# Recognition of a YdhG-like protein by an antibody Fv

The target was a YdhG-like domain-containing protein from Erysipelotrichales: MWQCPKCKRVFKRKNQSHYCGEKPTTIDEYIARQEKEIQPLLIELKDIINKAIPEAKATIAWGMPTWKNNDNIIHFAVNKNDISLYPGKEAVLFFHDHLSDYKVHNGVIKILFTQPLSEKLITKIAKWCYLQDINQE

The starting binder was an antibody Fv: VH: EVQLVQSGAEVKKPGSSVKVSCKASGYLDIFDLISWVRQAPGQGLEWMGEIIPSDGGTYYAQKFQGRVTITADESTSTAYMELSSLRSEDTAVYYCARENGLLSAFDYWGQGTLVTVSS VL: NFMLTQPHSVSESPGKTVTISCTRSSGNIKSTSVQWYQQRPGSAPTTVIYRNSNRFSGVPDRFSGSIDSSSNSASLTISGLKTEDEADYYCQSDDNSTDEIVFGGGTKLTVL

This is the structural model for those sequences.
């Protein structure tokens, strides 16, 4: 048993590797904690979504970069080899004929780090999700 | 219902520029785009680029990168395409078209603008 | 970018069925949706099919669109051919890797 002297969490092994610190509270903090090599890609993704839905609040929800208006509209999360984009099941169904090159599961679109981001497609998905959110009112 | 009305025909000299306008009447949604497509005499359709008027995002065909500039003025509901360094092979009819983000289709087209490049 | 290859021309008699092919040169035809446009002489194009198989408003049900993954192609099929169907037909798809739009070379349909 070993207690990290910084975050006070207890681990099985001495000096066990872990995320040591508070959760990010902004999208920029979240991105800054990722591997340096993928940060430009994540900044690009953030900028695309910010431009697509400027009236939505960019924040952190569920530990993920999130855009919110009435509800949470769209999220992304970084994985080992890809990005999970969370536009919701309805968005995935609507755009299905543009998603054949991606792995899609349970309303999640997986974008490999080696794939170029389609700014136009991501923009359309984000705007569509925002339109559904504002039409709930 | 959307109607696209383009500016009139132009005759230009090689090396000059042309700016074609496309005025939209009716409603454009936040994810609608205005594309520019040209057609040389007896030839097929060639996409040049497009703009999302709601956020100013532009996308250009690589062939025209550096020569074409697409802009929009929301206050007048007008999109513009400017093509520089004109050559005789730029002689074509230039169309604007609305890309409907819901349909993934160009559902409304302008009447076309003939640009003739001759010495 | 990939190319969309169409036959240069096709012809058929009134009342018959014609199919116009649109073959994608690289990548998968299913990567993005395929649209079809009709252009009569001297006119701007009009939409016939959007998102592979949906008819645009006002298009007769004798027009249909389909995708064939095994040949990496899309098809426009016109049954009960009428003389007014004589036009140029273009397929179109998006290239997500470049954010560009690609048109096929066009097919002249002649109704004899």
């Amino acid at each position: 048993m070993w207690q990290c002297p910084k975050c006070k969490r207890v681990f099985k092994r001495k000096n066990q590797s872990h995320y040591c610190g508070e959760k990010p509270t902004t999208i920029d903090e979240y991105i800054a904690r990722q591997e340096k090599e993928i940060q430009p890609l994540l900044i690009e993704l953030k900028d695309i979504i910010n431009k697509a839905i400027p009236e939505a609040k960019a924040t952190i929800a569920w530990g993920m970069p999130t855009w919110k208006n009435n509800d949470n509209i769209i999220h992304f999360a970084v994985n080992k080899n890809d990005i999970s984009l969370y536009p919701g099941k309805e968005a995935v169904l609507f755009f299905h004929d543009h998603l054949s090159d991606y792995k899609v599961h349970n309303g999640v679109i997986k974008i490999l780090f080696t794939q170029p981001l389609s700014e136009k497609l991501i923009t359309k998905i984000a705007k569509w999700c925002y339109l559904q959110d504002i039409n709930q009112e | 219902e959307v109607q696209l009305v383009q500016s009139g025909a132009e005759v230009k000299k090689p090396g000059s520029s042309v700016k074609v306008s496309c005025k939209a009447s009716g409603y454009l949604d936040i994810f609608d785009l205005i594309s520019w497509v040209r057609q040389a005499p007896g030839q097929g359709l060639e996409w040049m680029g497009e703009i999302i008027p709601s956020d100013g995002g532009t996308y250009y065909a690589q062939k025209f990168q550096g020569r074409v500039t697409i802009t929009a003025d929301e206050s007048t509901s007008t999109a513009y395409m400017e093509l520089s360094s004109l050559r005789s092979e730029d002689t074509a009819v230039y169309y604007c078209a609305r890309e409907n983000g819901l349909l993934s289709a160009f559902d409304y087209w302008g009447q076309g603008t003939l640009v003739t490049v001759s010495s | 970018n990939f190319m969309l290859t169409q036959p240069h021309s096709v012809s058929e008699s009134p009342g018959k069925t014609v199919t116009i092919s649109c073959t994608r040169s690289s990548g998968n035809i299913k990567s993005t949706s395929v649209q079809w446009y009709q252009q009569r002489p001297g006119s701007a194009p009009t939409t016939v099919i959007y998102r592979n198989s949906n008819r645009f408003s006002g298009v007769p049900d004798r027009f249909s669109g389909s995708i064939d993954s095994s040949s990496n192609s899309a098809s426009l099929t016109i049954s009960g051919l009428k003389t007014e169907d004589e036009a140029d037909y273009y397929c179109q798809s998006d290239d997500n890797s470049t954010d560009e739009i690609v048109f096929g070379g066009g097919t002249k349909l002649t109704v004899l």

Binder residues are marked HC (heavy chain) or LC (light chain) and numbered sequentially along each chain, and unmarked residues belong to the target.

The site had two main parts. A target helix presented E119, K120, K124, K127, Y130 and L131, chiefly to the HC loops, with S118 just before it and K51 nearby. A second stretch, running from helical F94 and F95 into the loop from H96 to D101, mostly faced the LC. All structures were computed, and effects on binding came from a model's assessment of the interface rather than from measurement.

Each candidate carried one mutation and was compared with the parent sequence, the best design up to that point.

## 1. LC D99Y

In CDR-L3, LC D99 lay against S118 and K120 and hydrogen-bonded to S118 and the backbone of E119 and K120, despite the nearby negative charge of E119. Tyrosine greatly reduced predicted binding, and the parent sequence was kept. The candidate could not be placed reliably on the target, so its contacts were unknown. A small carboxylate suits the exposed backbone amides at the start of a helix, and a bulky phenol probably could not take over that role.

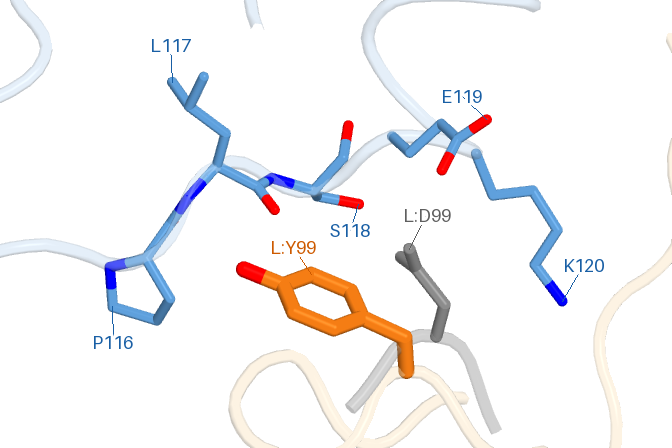
LC D99Y is overlaid on the parent's pose near S118, E119 and K120, with the old side chain gray, the new one orange and target residues blue. Throughout, dashed lines are the polar contacts of just the one model drawn; the text goes by what most predictions agree on, which may be fewer bonds.

## 2. HC I52F

HC I52, in CDR-H2, only grazed T123 and K127. Phenylalanine was predicted to be strongly beneficial, and this candidate became the parent sequence. The ring packed against T123, K124 and K127, while HC I30 gained contact with K127 and LC D99 no longer lay close to the charge of E119. The broader side chain probably covered nonpolar parts of the threonine and lysines that isoleucine had scarcely reached.

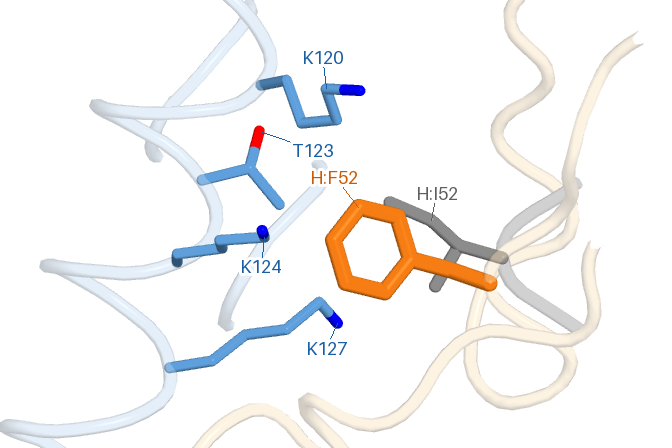
HC I52F is shown with target K120, T123, K124 and K127.

## 3. HC L33H

Histidine replaced HC L33, a CDR-H1 residue in marginal contact with K120 and K124. Predicted binding was sharply reduced, and the mutation was dropped. The histidine only brushed K124, HC I30 lost its contact with K127, and LC D99 again lay near E119. A polar ring may have fitted poorly beside two lysines engaged in salt bridges, although these small contact changes did not explain the size of the loss.

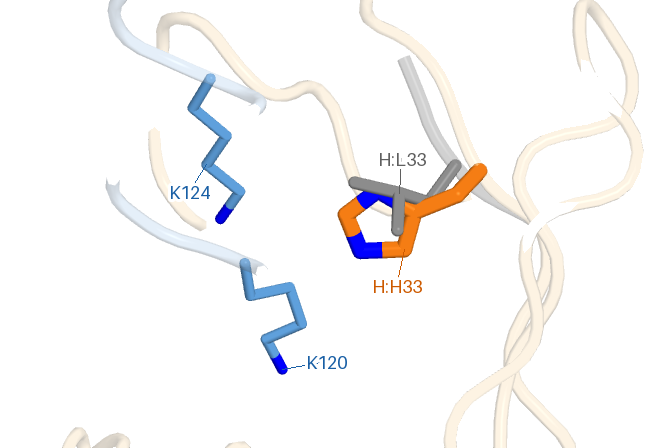
HC L33H appears beside target K120 and K124.

## 4. HC G57Y

HC G57, in CDR-H2, made only glancing contact with K51. The mutation to tyrosine was predicted to be deleterious and was not retained. The ring rested on K51, but HC D55 lost its own packing against that lysine. Farther away, LC N96 gained a backbone hydrogen bond to S118, and LC D99 came close to E119. The tyrosine may have displaced a useful contact in making its own.

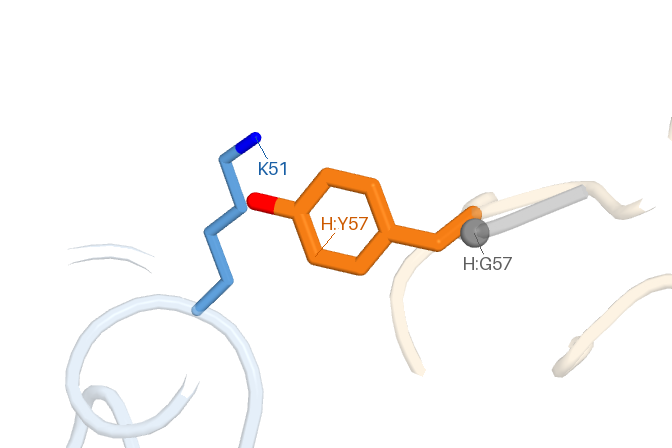
HC G57Y is drawn with target K51.

## 5. HC S104L

In CDR-H3, HC S104 scarcely reached H98. Leucine improved predicted binding and was carried forward in the parent sequence. It packed against F94 and F95, although HC L102 loosened from F94 and HC I30 from K127. Covering two aromatic side chains with a hydrophobic residue probably outweighed those losses.

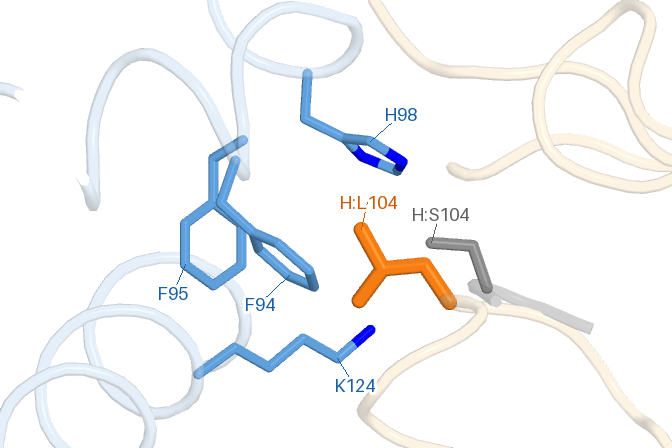
HC S104L is shown among target F94, F95, H98 and K124.

## 6. HC G57I

HC G57, still at the fringe of K51, was changed to isoleucine. Predicted binding was essentially unchanged, so glycine stayed. The isoleucine packed against K51 and HC Y59 gained a hydrogen bond to T123, while HC S54 lost one to K127. These changes may have cancelled. Unlike tyrosine, isoleucine did not cost HC D55 its packing, which might explain why it was tolerated.

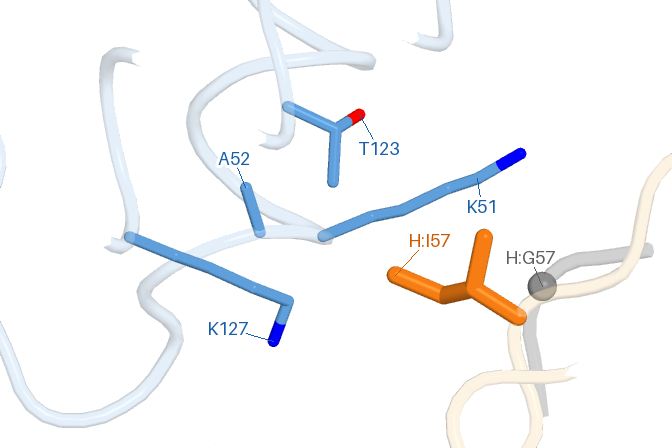
HC G57I appears with target K51, A52, T123 and K127.

## 7. HC D32E

HC D32, in CDR-H1, had no persistent contact with the target. Lengthening it to glutamate was predicted to be neutral, and the parent sequence stood. Glutamate found no steady partner either, and keeping the same charge presumably left the loop's surroundings much as they were.

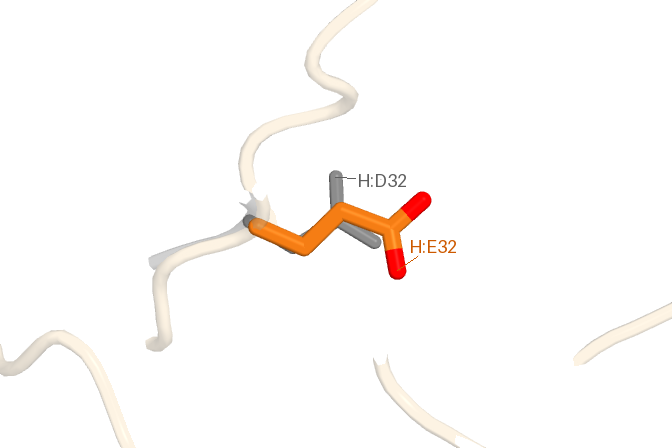
HC D32E is shown with no target residue near enough to draw.

## 8. HC I30V

HC I30, in CDR-H1, rested against Y130. Shortening it to valine left predicted binding about the same, and isoleucine was retained. Valine gave up the packing on Y130 and only skimmed K127, which suggested that the Y130 contact contributed little in this parent sequence.

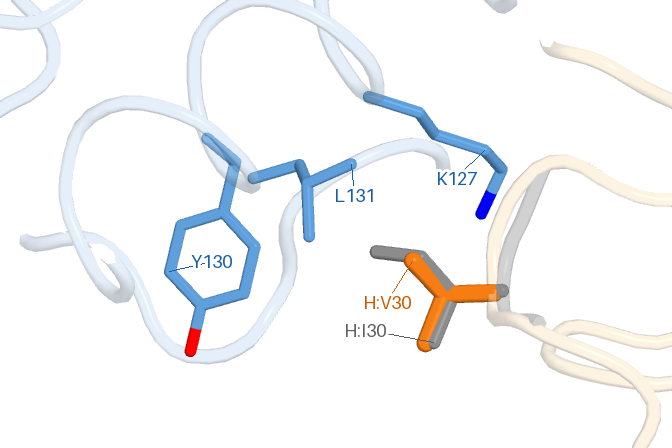
HC I30V is drawn beside target K127, Y130 and L131.

## 9. HC F31V

Valine replaced the neighboring HC F31, whose ring lay against K127, W128 and L131. The mutation was predicted to be beneficial and entered the parent sequence. Valine kept the contacts with K127 and L131 but not W128, and HC I30 regained its packing on K127. The ring may have crowded this part of the helix, so that a smaller residue let CDR-H1 settle more comfortably.

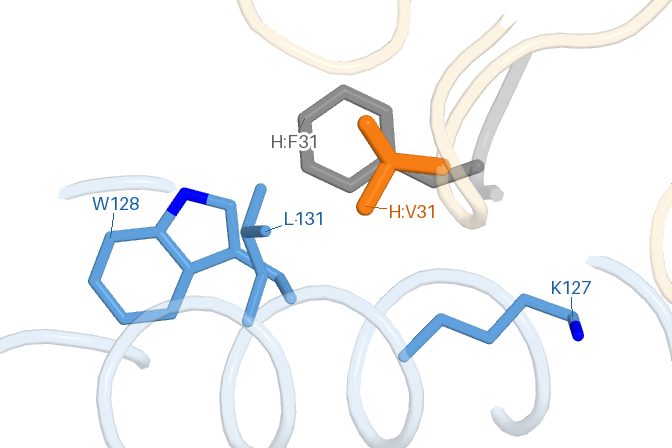
HC F31V is shown with target K127, W128 and L131.

## 10. HC F52S

HC F52, which now covered T123 and K127, was changed to serine. Predicted binding was reduced, and phenylalanine remained. Serine formed a hydrogen bond to K127, but the ring's packing disappeared, as did that of HC I30 on K127. Since isoleucine had also fared worse than phenylalanine, broad nonpolar coverage seemed to matter more here than an added polar contact.

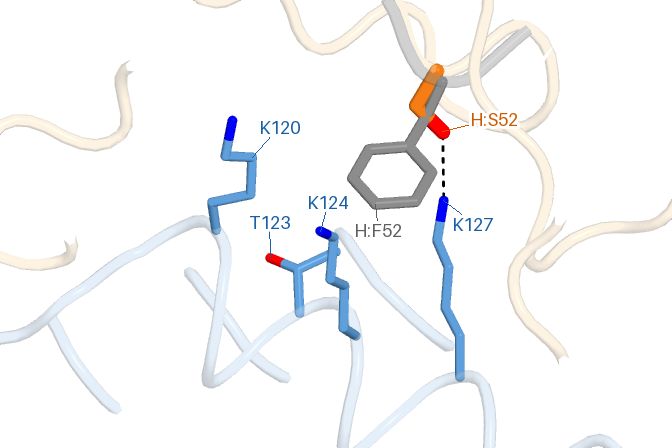
HC F52S appears alongside target K120, T123, K124 and K127.

## 11. LC R51H

In CDR-L2, LC R51 formed a salt bridge with D97 and a hydrogen bond to the backbone of F94. Histidine was predicted to be deleterious, and the candidate was set aside. Only faint contact with those residues survived, and LC S33 lost its packing against D97. Being shorter and mostly uncharged, histidine probably could supply neither the reach nor the charge of arginine.

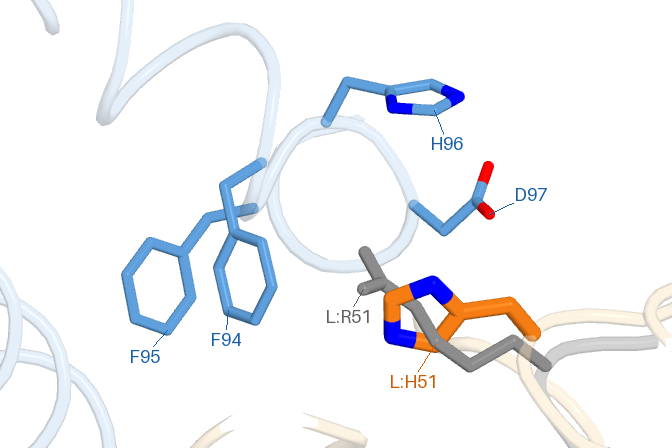
LC R51H is drawn with target F94, F95, H96 and D97.

## 12. HC V31A

HC V31, in contact with K127 and L131, was trimmed to alanine. There was no appreciable change in predicted binding, and valine was kept. Alanine touched both residues only lightly. This supported the idea that the earlier gain at this position came more from removing the ring than from valine's own contacts.

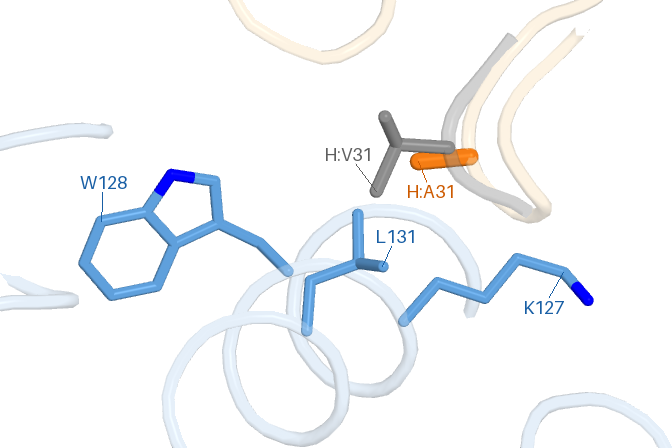
HC V31A is shown near target K127, W128 and L131.

## 13. HC I30L

By this stage HC I30 lay against K127, Y130 and L131. Its isomer leucine was predicted to be neutral and was not adopted. Leucine held the same partners, and LC S33 gained packing against H98. With valine also tolerated, the exact shape of this aliphatic side chain appeared unimportant.

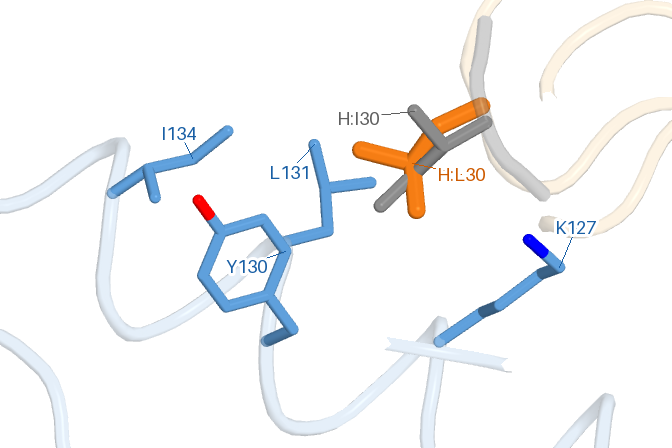
HC I30L appears with target K127, Y130, L131 and I134.

## 14. HC L102F

HC L102, in CDR-H3, sat in loose contact with F94, W128 and L131. With phenylalanine, predicted binding was effectively unchanged, and the parent sequence kept leucine. The ring packed against L131, a residue already contacted by CDR-H1, so it may have buried little additional surface.

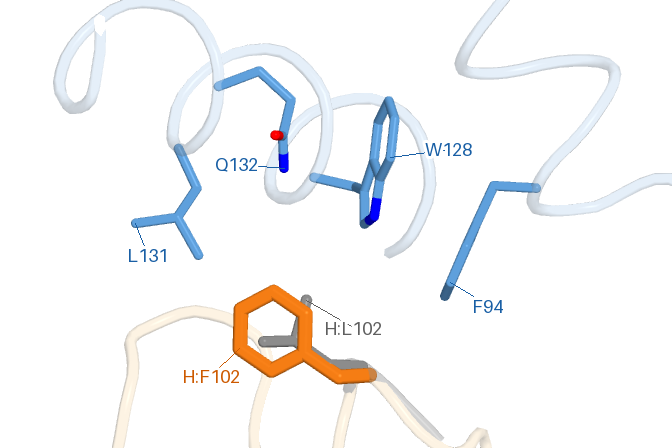
HC L102F is drawn among target F94, W128, L131 and Q132.

## 15. LC S31H

In CDR-L1, LC S31 made a backbone hydrogen bond to S100 and a further hydrogen bond to D101. The mutation to histidine was predicted to be neutral, so serine stayed. Both bonds persisted and the ring leaned on D101, while LC D94 gained packing on H98 and LC N96 a backbone hydrogen bond to S118. The extra contacts brought no evident advantage, perhaps because serine already met the polar needs of this loop.

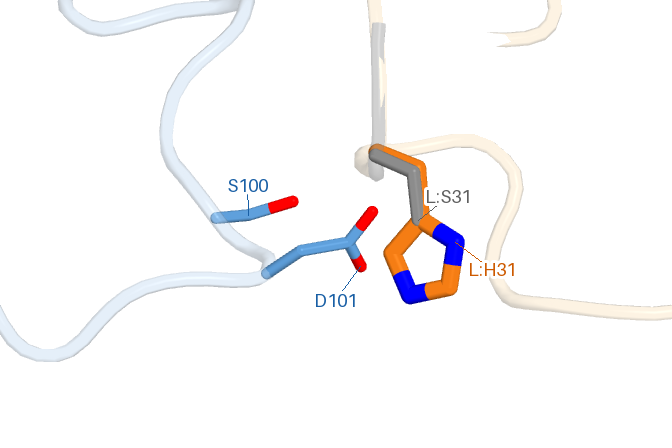
LC S31H is shown beside target S100 and D101.

## The resulting design and the preferences of the site

The best design was candidate 9, which combined HC I52F, HC S104L and HC F31V: VH: EVQLVQSGAEVKKPGSSVKVSCKASGYLDIVDLISWVRQAPGQGLEWMGEIFPSDGGTYYAQKFQGRVTITADESTSTAYMELSSLRSEDTAVYYCARENGLLLAFDYWGQGTLVTVSS VL: NFMLTQPHSVSESPGKTVTISCTRSSGNIKSTSVQWYQQRPGSAPTTVIYRNSNRFSGVPDRFSGSIDSSSNSASLTISGLKTEDEADYYCQSDDNSTDEIVFGGGTKLTVL

Its predicted binding was greatly improved over the start, and its interface was modelled with confidence.

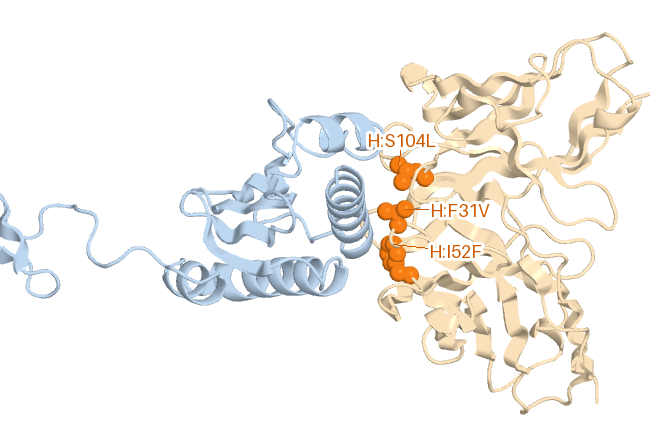
The whole final complex is shown with the target pale blue, the binder pale orange and the side chains that differ from the start as orange spheres.

The predictions favored hydrophobic packing in two places: phenylalanine at HC 52, lying across T123 and K127, and leucine at HC 104, against F94 and F95. At HC 31, facing K127 and L131, they favored a small side chain, with valine and alanine about equal.

They also favored keeping two charged anchors: aspartate at LC 99, for S118 and the backbone of E119 and K120, and arginine at LC 51, for D97 and the backbone of F94. The final model further paired HC E50, HC E99 and HC D55 with K120, K124 and K127, respectively, and CDR-L1 hydrogen-bonded along the loop from D97 to D101. Those three acidic residues were never mutated, so their individual worth remained untested.

The predictions argued against losing either anchor, and against histidine at HC 33, tyrosine at HC 57, phenylalanine at HC 31, and isoleucine or serine at HC 52. The mutations tried at HC 30, HC 32, HC 102 and LC 31 made little difference. Added contacts alone did not reliably improve predicted binding, which was best when nonpolar side chains matched the available space and the polar anchors stayed intact.